# Editing a nanobody against 2-iminobutanoate/2-iminopropanoate deaminase

The target was 2-iminobutanoate/2-iminopropanoate deaminase from Acetobacteraceae.

Target sequence: MPREVVKSAECAPTPNFFSQAVKVNGMVFVSGQLSRDAAGTVIGKGDMAAQTRQVIANLQSVLRAAGGDLRHIVKLTAFMTDMSRAPEAWAVREEFFAGHPPASTGVQVQRLTHPDFMIEMEAIAVIDE

Starting nanobody, numbered sequentially along the chain: QVQLVETGGGLVQAGGSLRLSCVASGGVDSINIVGWFRQAPGKERDFVAGILRRKPYTYYQDSVKGRFTISRDNAKNTVYLQMNSLKPEDTAVYYCKADLRSGGEVLPDNVVWGRGTLVTVSS

Predicted starting complex, target first:
């Protein structure tokens, strides 16, 4: 099966050992997105709502580069460092996903790749053809 | 455009209480979440408490649970922070922050901050 590497210039570049996303057979596997902009700057330190918005913006940018959008997400997985802040993440997610709710997993983890990150989300999307 | 004004800061002895108010004006219907943050001298701004505008969910930093209560009066576009059993380590400038809905477009930096109100807790 041919696989297509997906890149968006609106997201921070990745190192050469993983892709922002991979598309195969109309499925898009989006690498975990963190709260950083295209320059790699951490956005919304200490602010779960702001971080969730940045993460969703990054997911959208990657999916648009793959020919889709947020409505094509069928599975979201969220990793949070402090589940007591989940109501902020839920309120932001509801704004963008209540019309097309994906299958969902949310878990608390001890750490993300940098202590300033509070949430990471990965996604699986289905885009016809 | 949404504007936030905090009031109620001041000097209080340890063990005392203060009530902060955050009054919102402008396009208040866009407000999604309101939070209180604080910045102690020489430290980064830190989360204190938050409340959803449209659902009855509140959440708190662990160090203030049981001592601080966030509440809202949507008819007055006001969010309150009742601070009880105050400690010297609660000394900080307290900022109100509103997260704004963007509709269909995802805007990562769609927030408004107030100018802050100083809370000083003496030993």
């Amino acid at each position: 099966m041919p696989r297509e590497v997906v890149k968006s210039a609106e997201c921070a570049p990745t190192p050469n050992f993983f892709s922002q996303a991979v598309k195969v057979n109309g499925m898009v596997f989006v690498s975990g997105q963190l709260s950083r902009d295209a320059a790699g700057t951490v956005i919304g330190k200490g602010d779960m709502a702001a971080q969730t918005r940045q993460v969703i913006a990054n997911l959208q940018s990657v999916l648009r580069a793959a020919g889709g959008d947020l409505r094509h997400i069928v599975k979201l997985t969220a990793f949070m460092t402090d589940m007591s802040r989940a109501p902020e993440a839920w309120a932001v997610r509801e704004e963008f996903f209540a019309g097309h709710p994906p299958a969902s997993t949310g878990v608390q983890v001890q750490r993300l790749t940098h202590p300033d990150f509070m949430i990471e989300m990965e996604a699986i999307a289905v885009i016809d053809e | 455009q949404v504007q936030l004004v905090e009031t109620g800061g001041g000097l209080v002895q340890a063990g005392g209480s203060l009530r902060l108010s955050c009054v919102a004006s402008g396009g208040v219907d866009s407000i999604n979440i309101v939070g209180w943050f604080r910045q102690a001298p020489g430290k980064e701004r830190d989360f204190v408490a938050g409340i959803l505008r449209r659902k009855p969910y509140t959440y708190y930093q662990d160090s203030v649970k049981g001592r601080f209560t966030i509440s809202r009066d949507n008819a007055k576009n006001t969010v309150y922070l009742q601070m009880n059993s105050l400690k010297p380590e609660d000394t900080a400038v307290y900022y109100c922050k509103a997260d704004l809905r963007s509709g269909g477009e995802v805007l990562p930096d769609n927030v408004v901050w107030g100018r802050g109100t100083l809370v000083t807790v003496s030993s």

All structures and binding outcomes here were predicted by computer, not measured.

## Step 1: L52I, Y57F, P108T

The starting nanobody served as the first reference, the best design so far. In its CDR2, L52 rested on target A91 and Y57 on target P87, while P108 in CDR3 lay against target Q54 and A57.

Predicted affinity was essentially unchanged, and the reference stayed. I52 reached both P87 and A91, F57 had no steady partner, and T108 kept only Q54. Small gains and losses in packing may have cancelled.

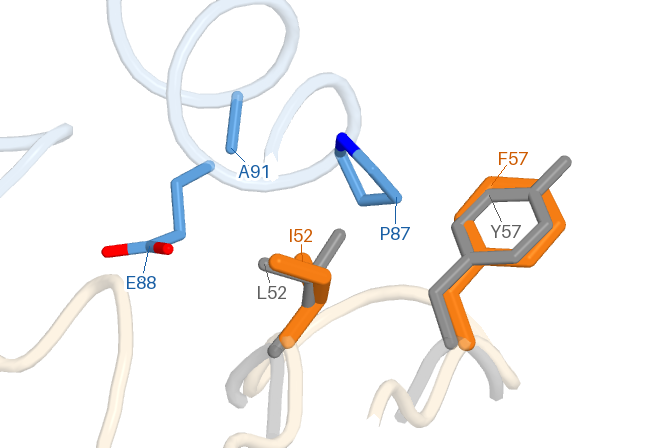
L52I and Y57F near target P87, E88 and A91, with old side chains gray, new ones orange and target residues blue. These views use one predicted model apiece and draw its polar contacts as dashes; only those that persist from model to model count as bonds in the text.

## Step 2: Y57P, D99V, V106I

Besides Y57, this step changed two CDR3 residues. D99 touched target A49 and formed a salt bridge with target R53, and V106 nestled against target I56, A57 and F96.

The predicted effect was strongly negative, and the edits were dropped. No reliable binding arrangement emerged. Valine cannot pair with arginine's charge, making D99V a suspect, though proline could also have distorted CDR2.

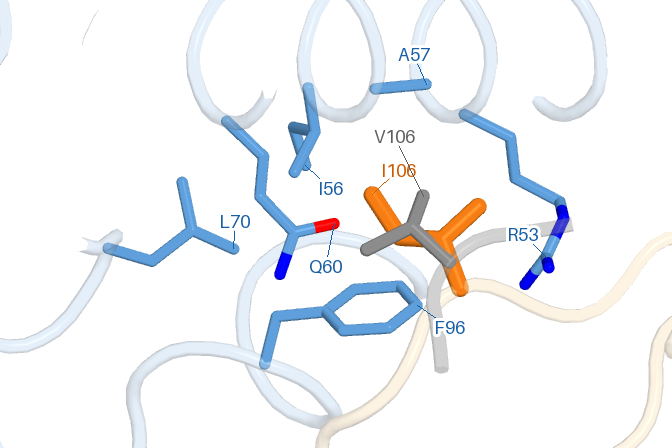
V106I near target R53, I56, A57, Q60, L70 and F96.

## Step 3: D99L, L100M, P108F

All three edits fell in CDR3. D99 paired with target R53, the backbone of L100 hydrogen-bonded to that same arginine, and P108 met target Q54 and A57.

This variant was a much poorer predicted binder and could not be placed with confidence. Leucine is close to aspartate in size but uncharged, so the salt bridge was again forfeited. Exchanging a rigid proline for bulky phenylalanine may also have disturbed the loop.

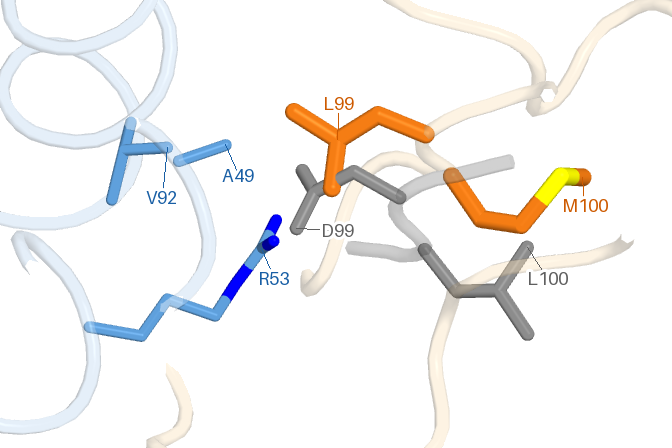
D99L and L100M near target A49, R53 and V92.

## Step 4: N32S, Y57I, G104S

N32 in CDR1 grazed target R53, A91, V92 and E95. Y57 leaned on target P87, and G104 in CDR3 brushed target F96.

The predicted effect was neutral, leaving the reference in place. S32 and I57 made only faint contacts, while S104 formed backbone hydrogen bonds to target Q60 and R64. Possibly offsetting these, binder I33 left target E88 and binder S102 lost its side-chain bond to target E95.

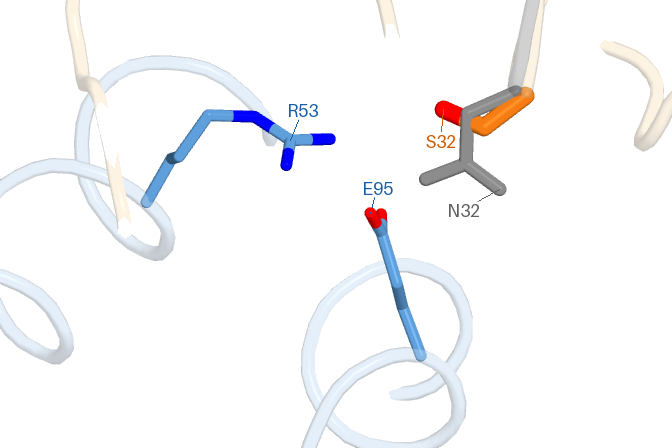
N32S near target R53 and E95, with the old binder laid onto the new pose.

## Step 5: Y57D, D99G, R101L

Y57 had contacted target P87, D99 had paired with target R53, and R101 in CDR3 had lain along target E95.

Predicted affinity decreased sharply, with no dependable model of the complex. Glycine removed the salt bridge and probably loosened CDR3, while leucine took away a positive charge beside an acidic target residue. Their separate costs could not be told apart.

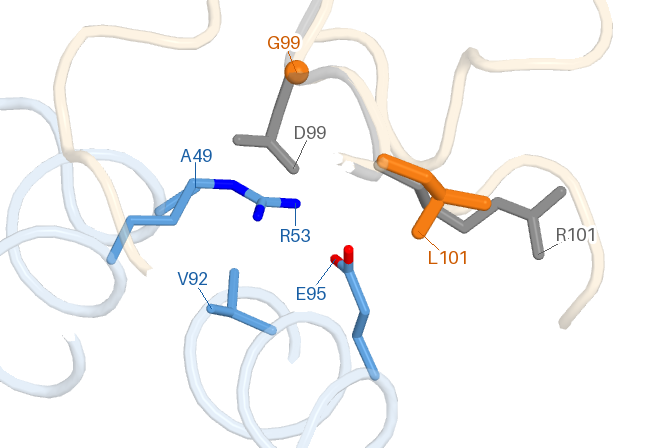
D99G and R101L near target A49, R53, V92 and E95, with the variant laid onto the earlier design's pose.

## Step 6: N32R, D99G, E105I

N32 sat lightly against the target around A91 and E95, D99 supplied the charge opposite target R53, and E105 in CDR3 skimmed target F96.

The result was a far poorer predicted binder whose placement was uncertain. Every variant lacking D99 had now fared badly, which suggested that its negative charge anchored the loop, although it was never edited alone.

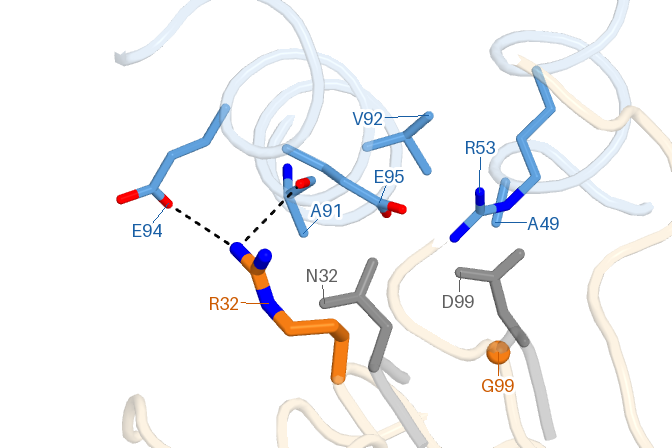
N32R and D99G near target A49, R53, A91, V92, E94 and E95.

## Step 7: E105K, L107D, V111D

These CDR3 positions had little contact. E105 was just within reach of target F96 and L107 of target R53, while V111 had no consistent partner.

A large negative effect was predicted, and no convincing complex formed in the model. The old contacts did not explain this. The new aspartates may have upset the loop's shape or been repelled by acidic target residues such as D47.

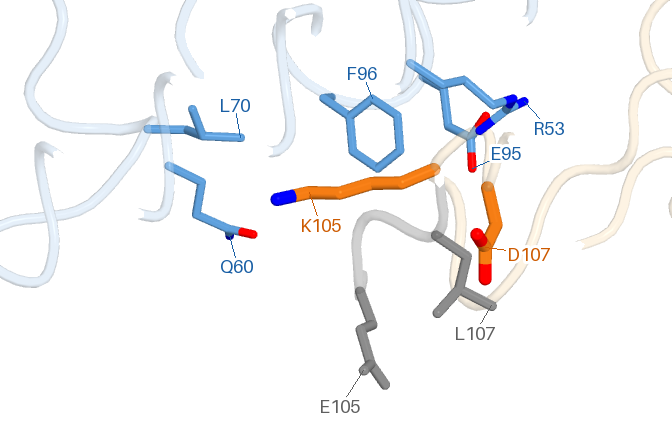
E105K and L107D near target R53, Q60, L70, E95 and F96, with the variant laid onto the earlier design's pose.

## Step 8: I33P

I33 in CDR1 pressed against E88 and A91 on a target helix.

This single edit decreased predicted affinity greatly and left the binding mode unresolved. Proline has a shorter reach, restricts the backbone and lacks an amide hydrogen, so it probably compromised both the packing and the local fold. The starting design remained the reference.

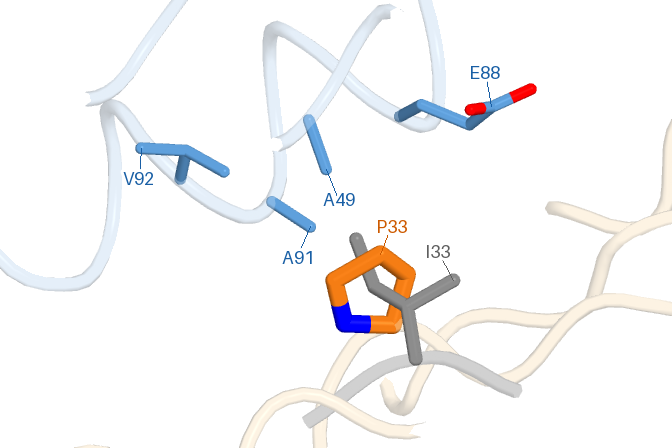
I33P near target A49, E88, A91 and V92.

## Step 9: R53W, Y59W, E105R

In CDR2, the binder's own R53 had no stable target contact, and Y59 lay across target R85, P87 and E88. E105 only grazed target F96.

Predicted affinity increased, and this variant became the reference. W59 covered P87 and E88 and hydrogen-bonded to E88, while W53 stayed off the target and R105 remained marginal. Binder K97 settled against target D47, and binder L52 left target A91. Tryptophan's broad ring and NH donor offered a plausible reason for the gain, but no edit was isolated.

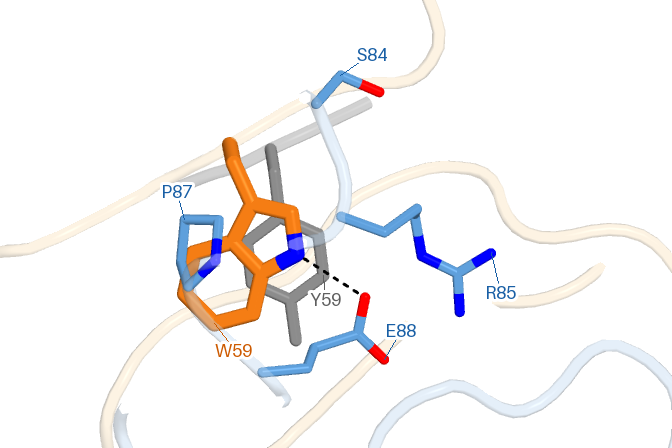
Y59W near target S84, R85, P87 and E88.

## Step 10: I33G, W59L, L100S

I33 contacted target E88 and A91, W59 engaged target P87 and E88, and L100 bonded through its backbone to target R53.

The predicted effect was heavily negative, with no trustworthy pose, so the reference stood. All three side chains shrank. Glycine left nothing to fill the space at position 33, and leucine could not donate tryptophan's hydrogen bond, which together probably weakened the hold around E88.

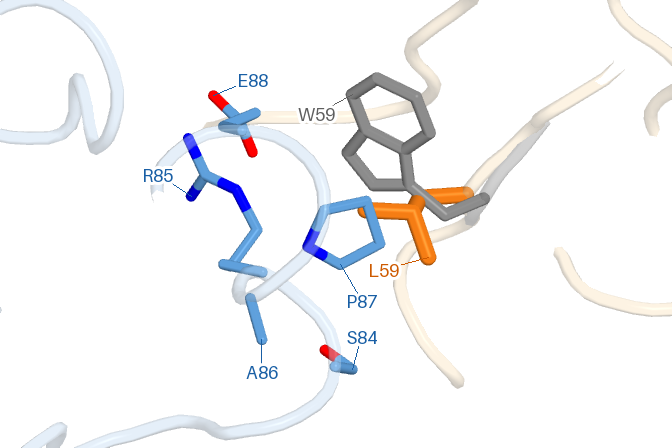
W59L near target S84, R85, A86, P87 and E88, with the variant laid onto the earlier design's pose.

## Step 11: G104S

This edit from step 4 was now made alone. In the reference, G104 lightly touched target E95 and F96.

The variant was a poorer predicted binder and was discarded. S104 and binder V106 gained backbone hydrogen bonds to target Q60, and binder N32 bonded to the backbone of target A91. However, binder R105 came close to target R64. Repulsion between the arginines may have outweighed the new bonds, which would fit the neutral result in step 4, when position 105 was still glutamate.

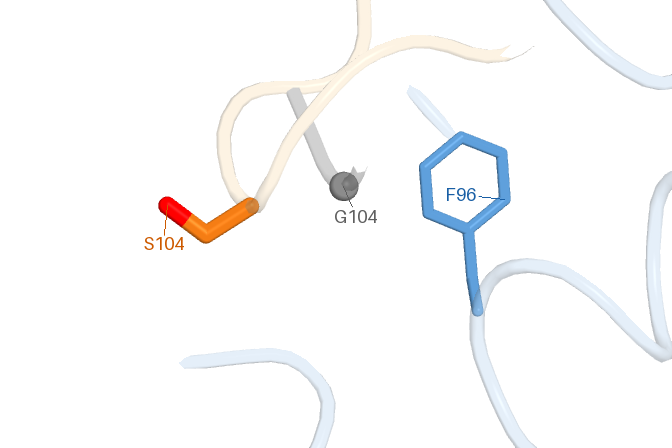
G104S near target F96.

## Step 12: N110A

N110 in CDR3 made only glancing contact with target R53.

Predicted affinity held about level, and the edit was not kept. A110 had no lasting target contact, so the asparagine's amide had apparently contributed little.

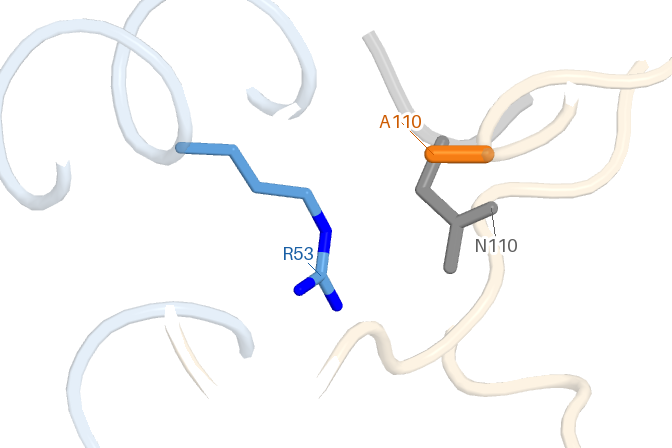
N110A near target R53.

## Step 13: I33W

I33 still occupied its place against target E88 and A91.

Predicted affinity decreased, and isoleucine was retained. W33 kept E88 but lost A91, while binder K97 and D99 lost their packing against target D47 and A49, respectively. The large ring probably nudged the surfaces apart. With proline and glycine also faring poorly, this site seemed to suit a medium-sized hydrophobic side chain.

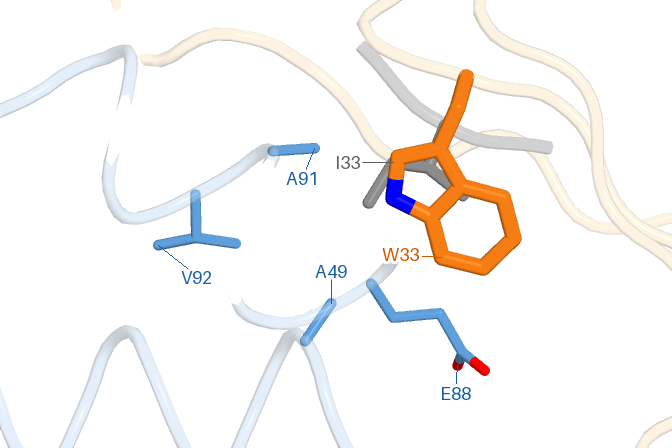
I33W near target A49, E88, A91 and V92.

## Step 14: V111N

V111, late in CDR3, sat at the fringe of target D47 and A50.

The predicted effect was positive, making this the new reference. N111 touched the same residues just as lightly, but contacts shifted elsewhere. Binder N32 bonded to the backbone of target A91, the backbone of binder G104 bonded to target E95, and binder V106 reached target Q60. Binder K55 lost its salt bridge to target E94, and binder K97 eased away from D47.

The benefit was probably indirect, through the seating of CDR3. A neutral amide may also suit the neighborhood of D47 better than the aspartate included in step 7.

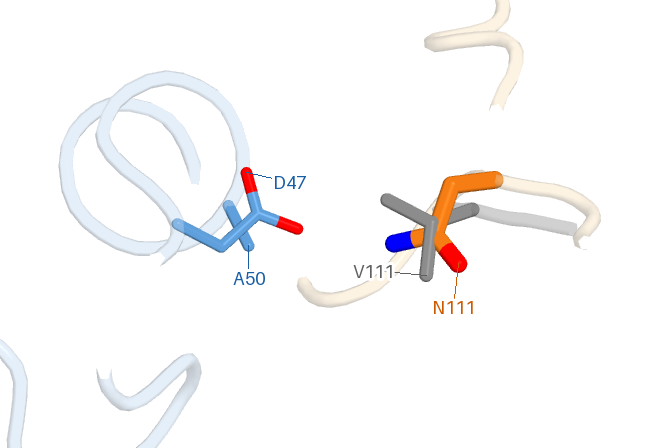
V111N near target D47 and A50.

## Step 15: Y57T, L107K, N110A

Y57 rested on target P87, while L107 and N110 each brushed target R53.

The combination was a better predicted binder and took over as the reference. T57 and K107 touched their old partners only faintly, but A110 now sat against R53. Binder K55 regained its salt bridge to target E94, and binder F37 and K97 closed onto target D47, although binder S102 and G104 gave up hydrogen bonding to target E95 in part or in full.

Smaller side chains may have allowed a closer fit. Since N110A alone had been neutral, the gain likely depended on the accompanying edits or on N111.

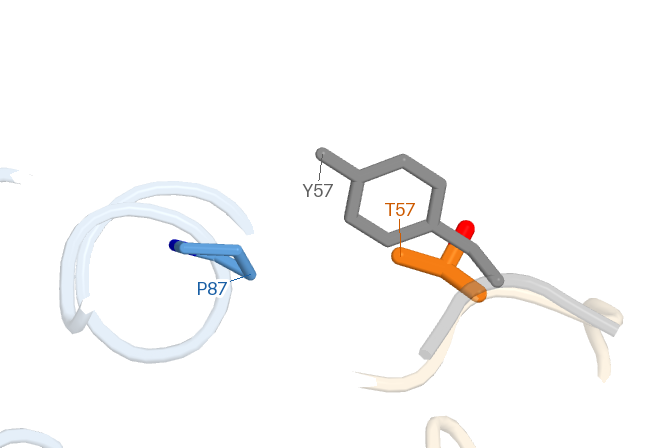
Y57T near target P87.

## Step 16: W53R, T57S, W59Y

These edits restored two original CDR2 residues and trimmed position 57. Binder W53 had no regular target contact, T57 grazed target P87, and W59 lay on P87 and hydrogen-bonded to target E88.

The predicted effect was negative, so the reference was kept. Y59 contacted target R85 and E88 without the hydrogen bond, S57 and binder L52 moved onto P87, and binder R53 made no steady contact. Binder K97 lost its packing against target D47. This agreed with step 9 in suggesting that W59 mattered, though position 53 changed alongside it both times.

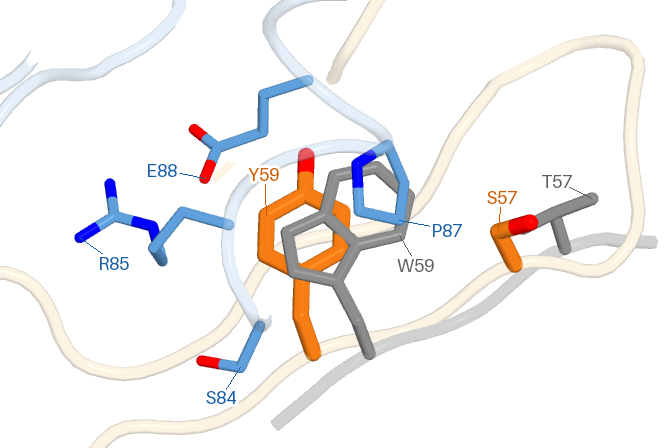
W59Y and T57S near target S84, R85, P87 and E88.

## The resulting design

The best design came from step 15 and carried R53W, Y57T, Y59W, E105R, L107K, N110A and V111N. It was a far better predicted binder than the start, with a confidently modelled interface.

Final sequence: QVQLVETGGGLVQAGGSLRLSCVASGGVDSINIVGWFRQAPGKERDFVAGILWRKPTTWYQDSVKGRFTISRDNAKNTVYLQMNSLKPEDTAVYYCKADLRSGGRVKPDANVWGRGTLVTVSS

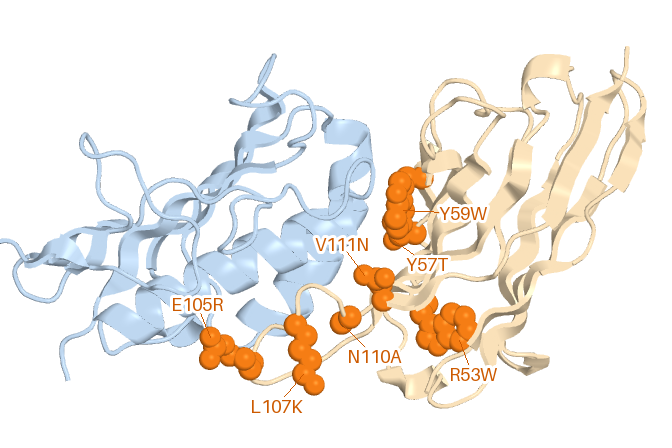
The whole final complex, with the target pale blue, the binder pale orange and side chains that differ from the start as orange spheres.

## What this target wants from a binder

The predictions favor a CDR3 that matches the target's charges, with binder D99 opposite target R53 and binder K97 opposite target D47. Binder V106 and P108 provide compact nonpolar surfaces against the target helix around A57. The loop's backbone bonds to target R53, Q60 and E95, so its shape probably matters as much as its side chains.

Around target P87, E88 and A91, they favor isoleucine at binder position 33 and probably tryptophan at 59, with binder K55 pairing with target E94 nearby. Binder position 57 tolerates several uncharged residues, and 111 prefers asparagine to valine. Binder R105 pairs with target E10 in the final model, but lies near the like-charged target R64.

The predictions disfavor proline or tryptophan at binder position 33, and serine at 104 alongside R105. On weaker evidence from combined edits, they also argue against removing D99, shrinking W59 or placing aspartates at 107 and 111.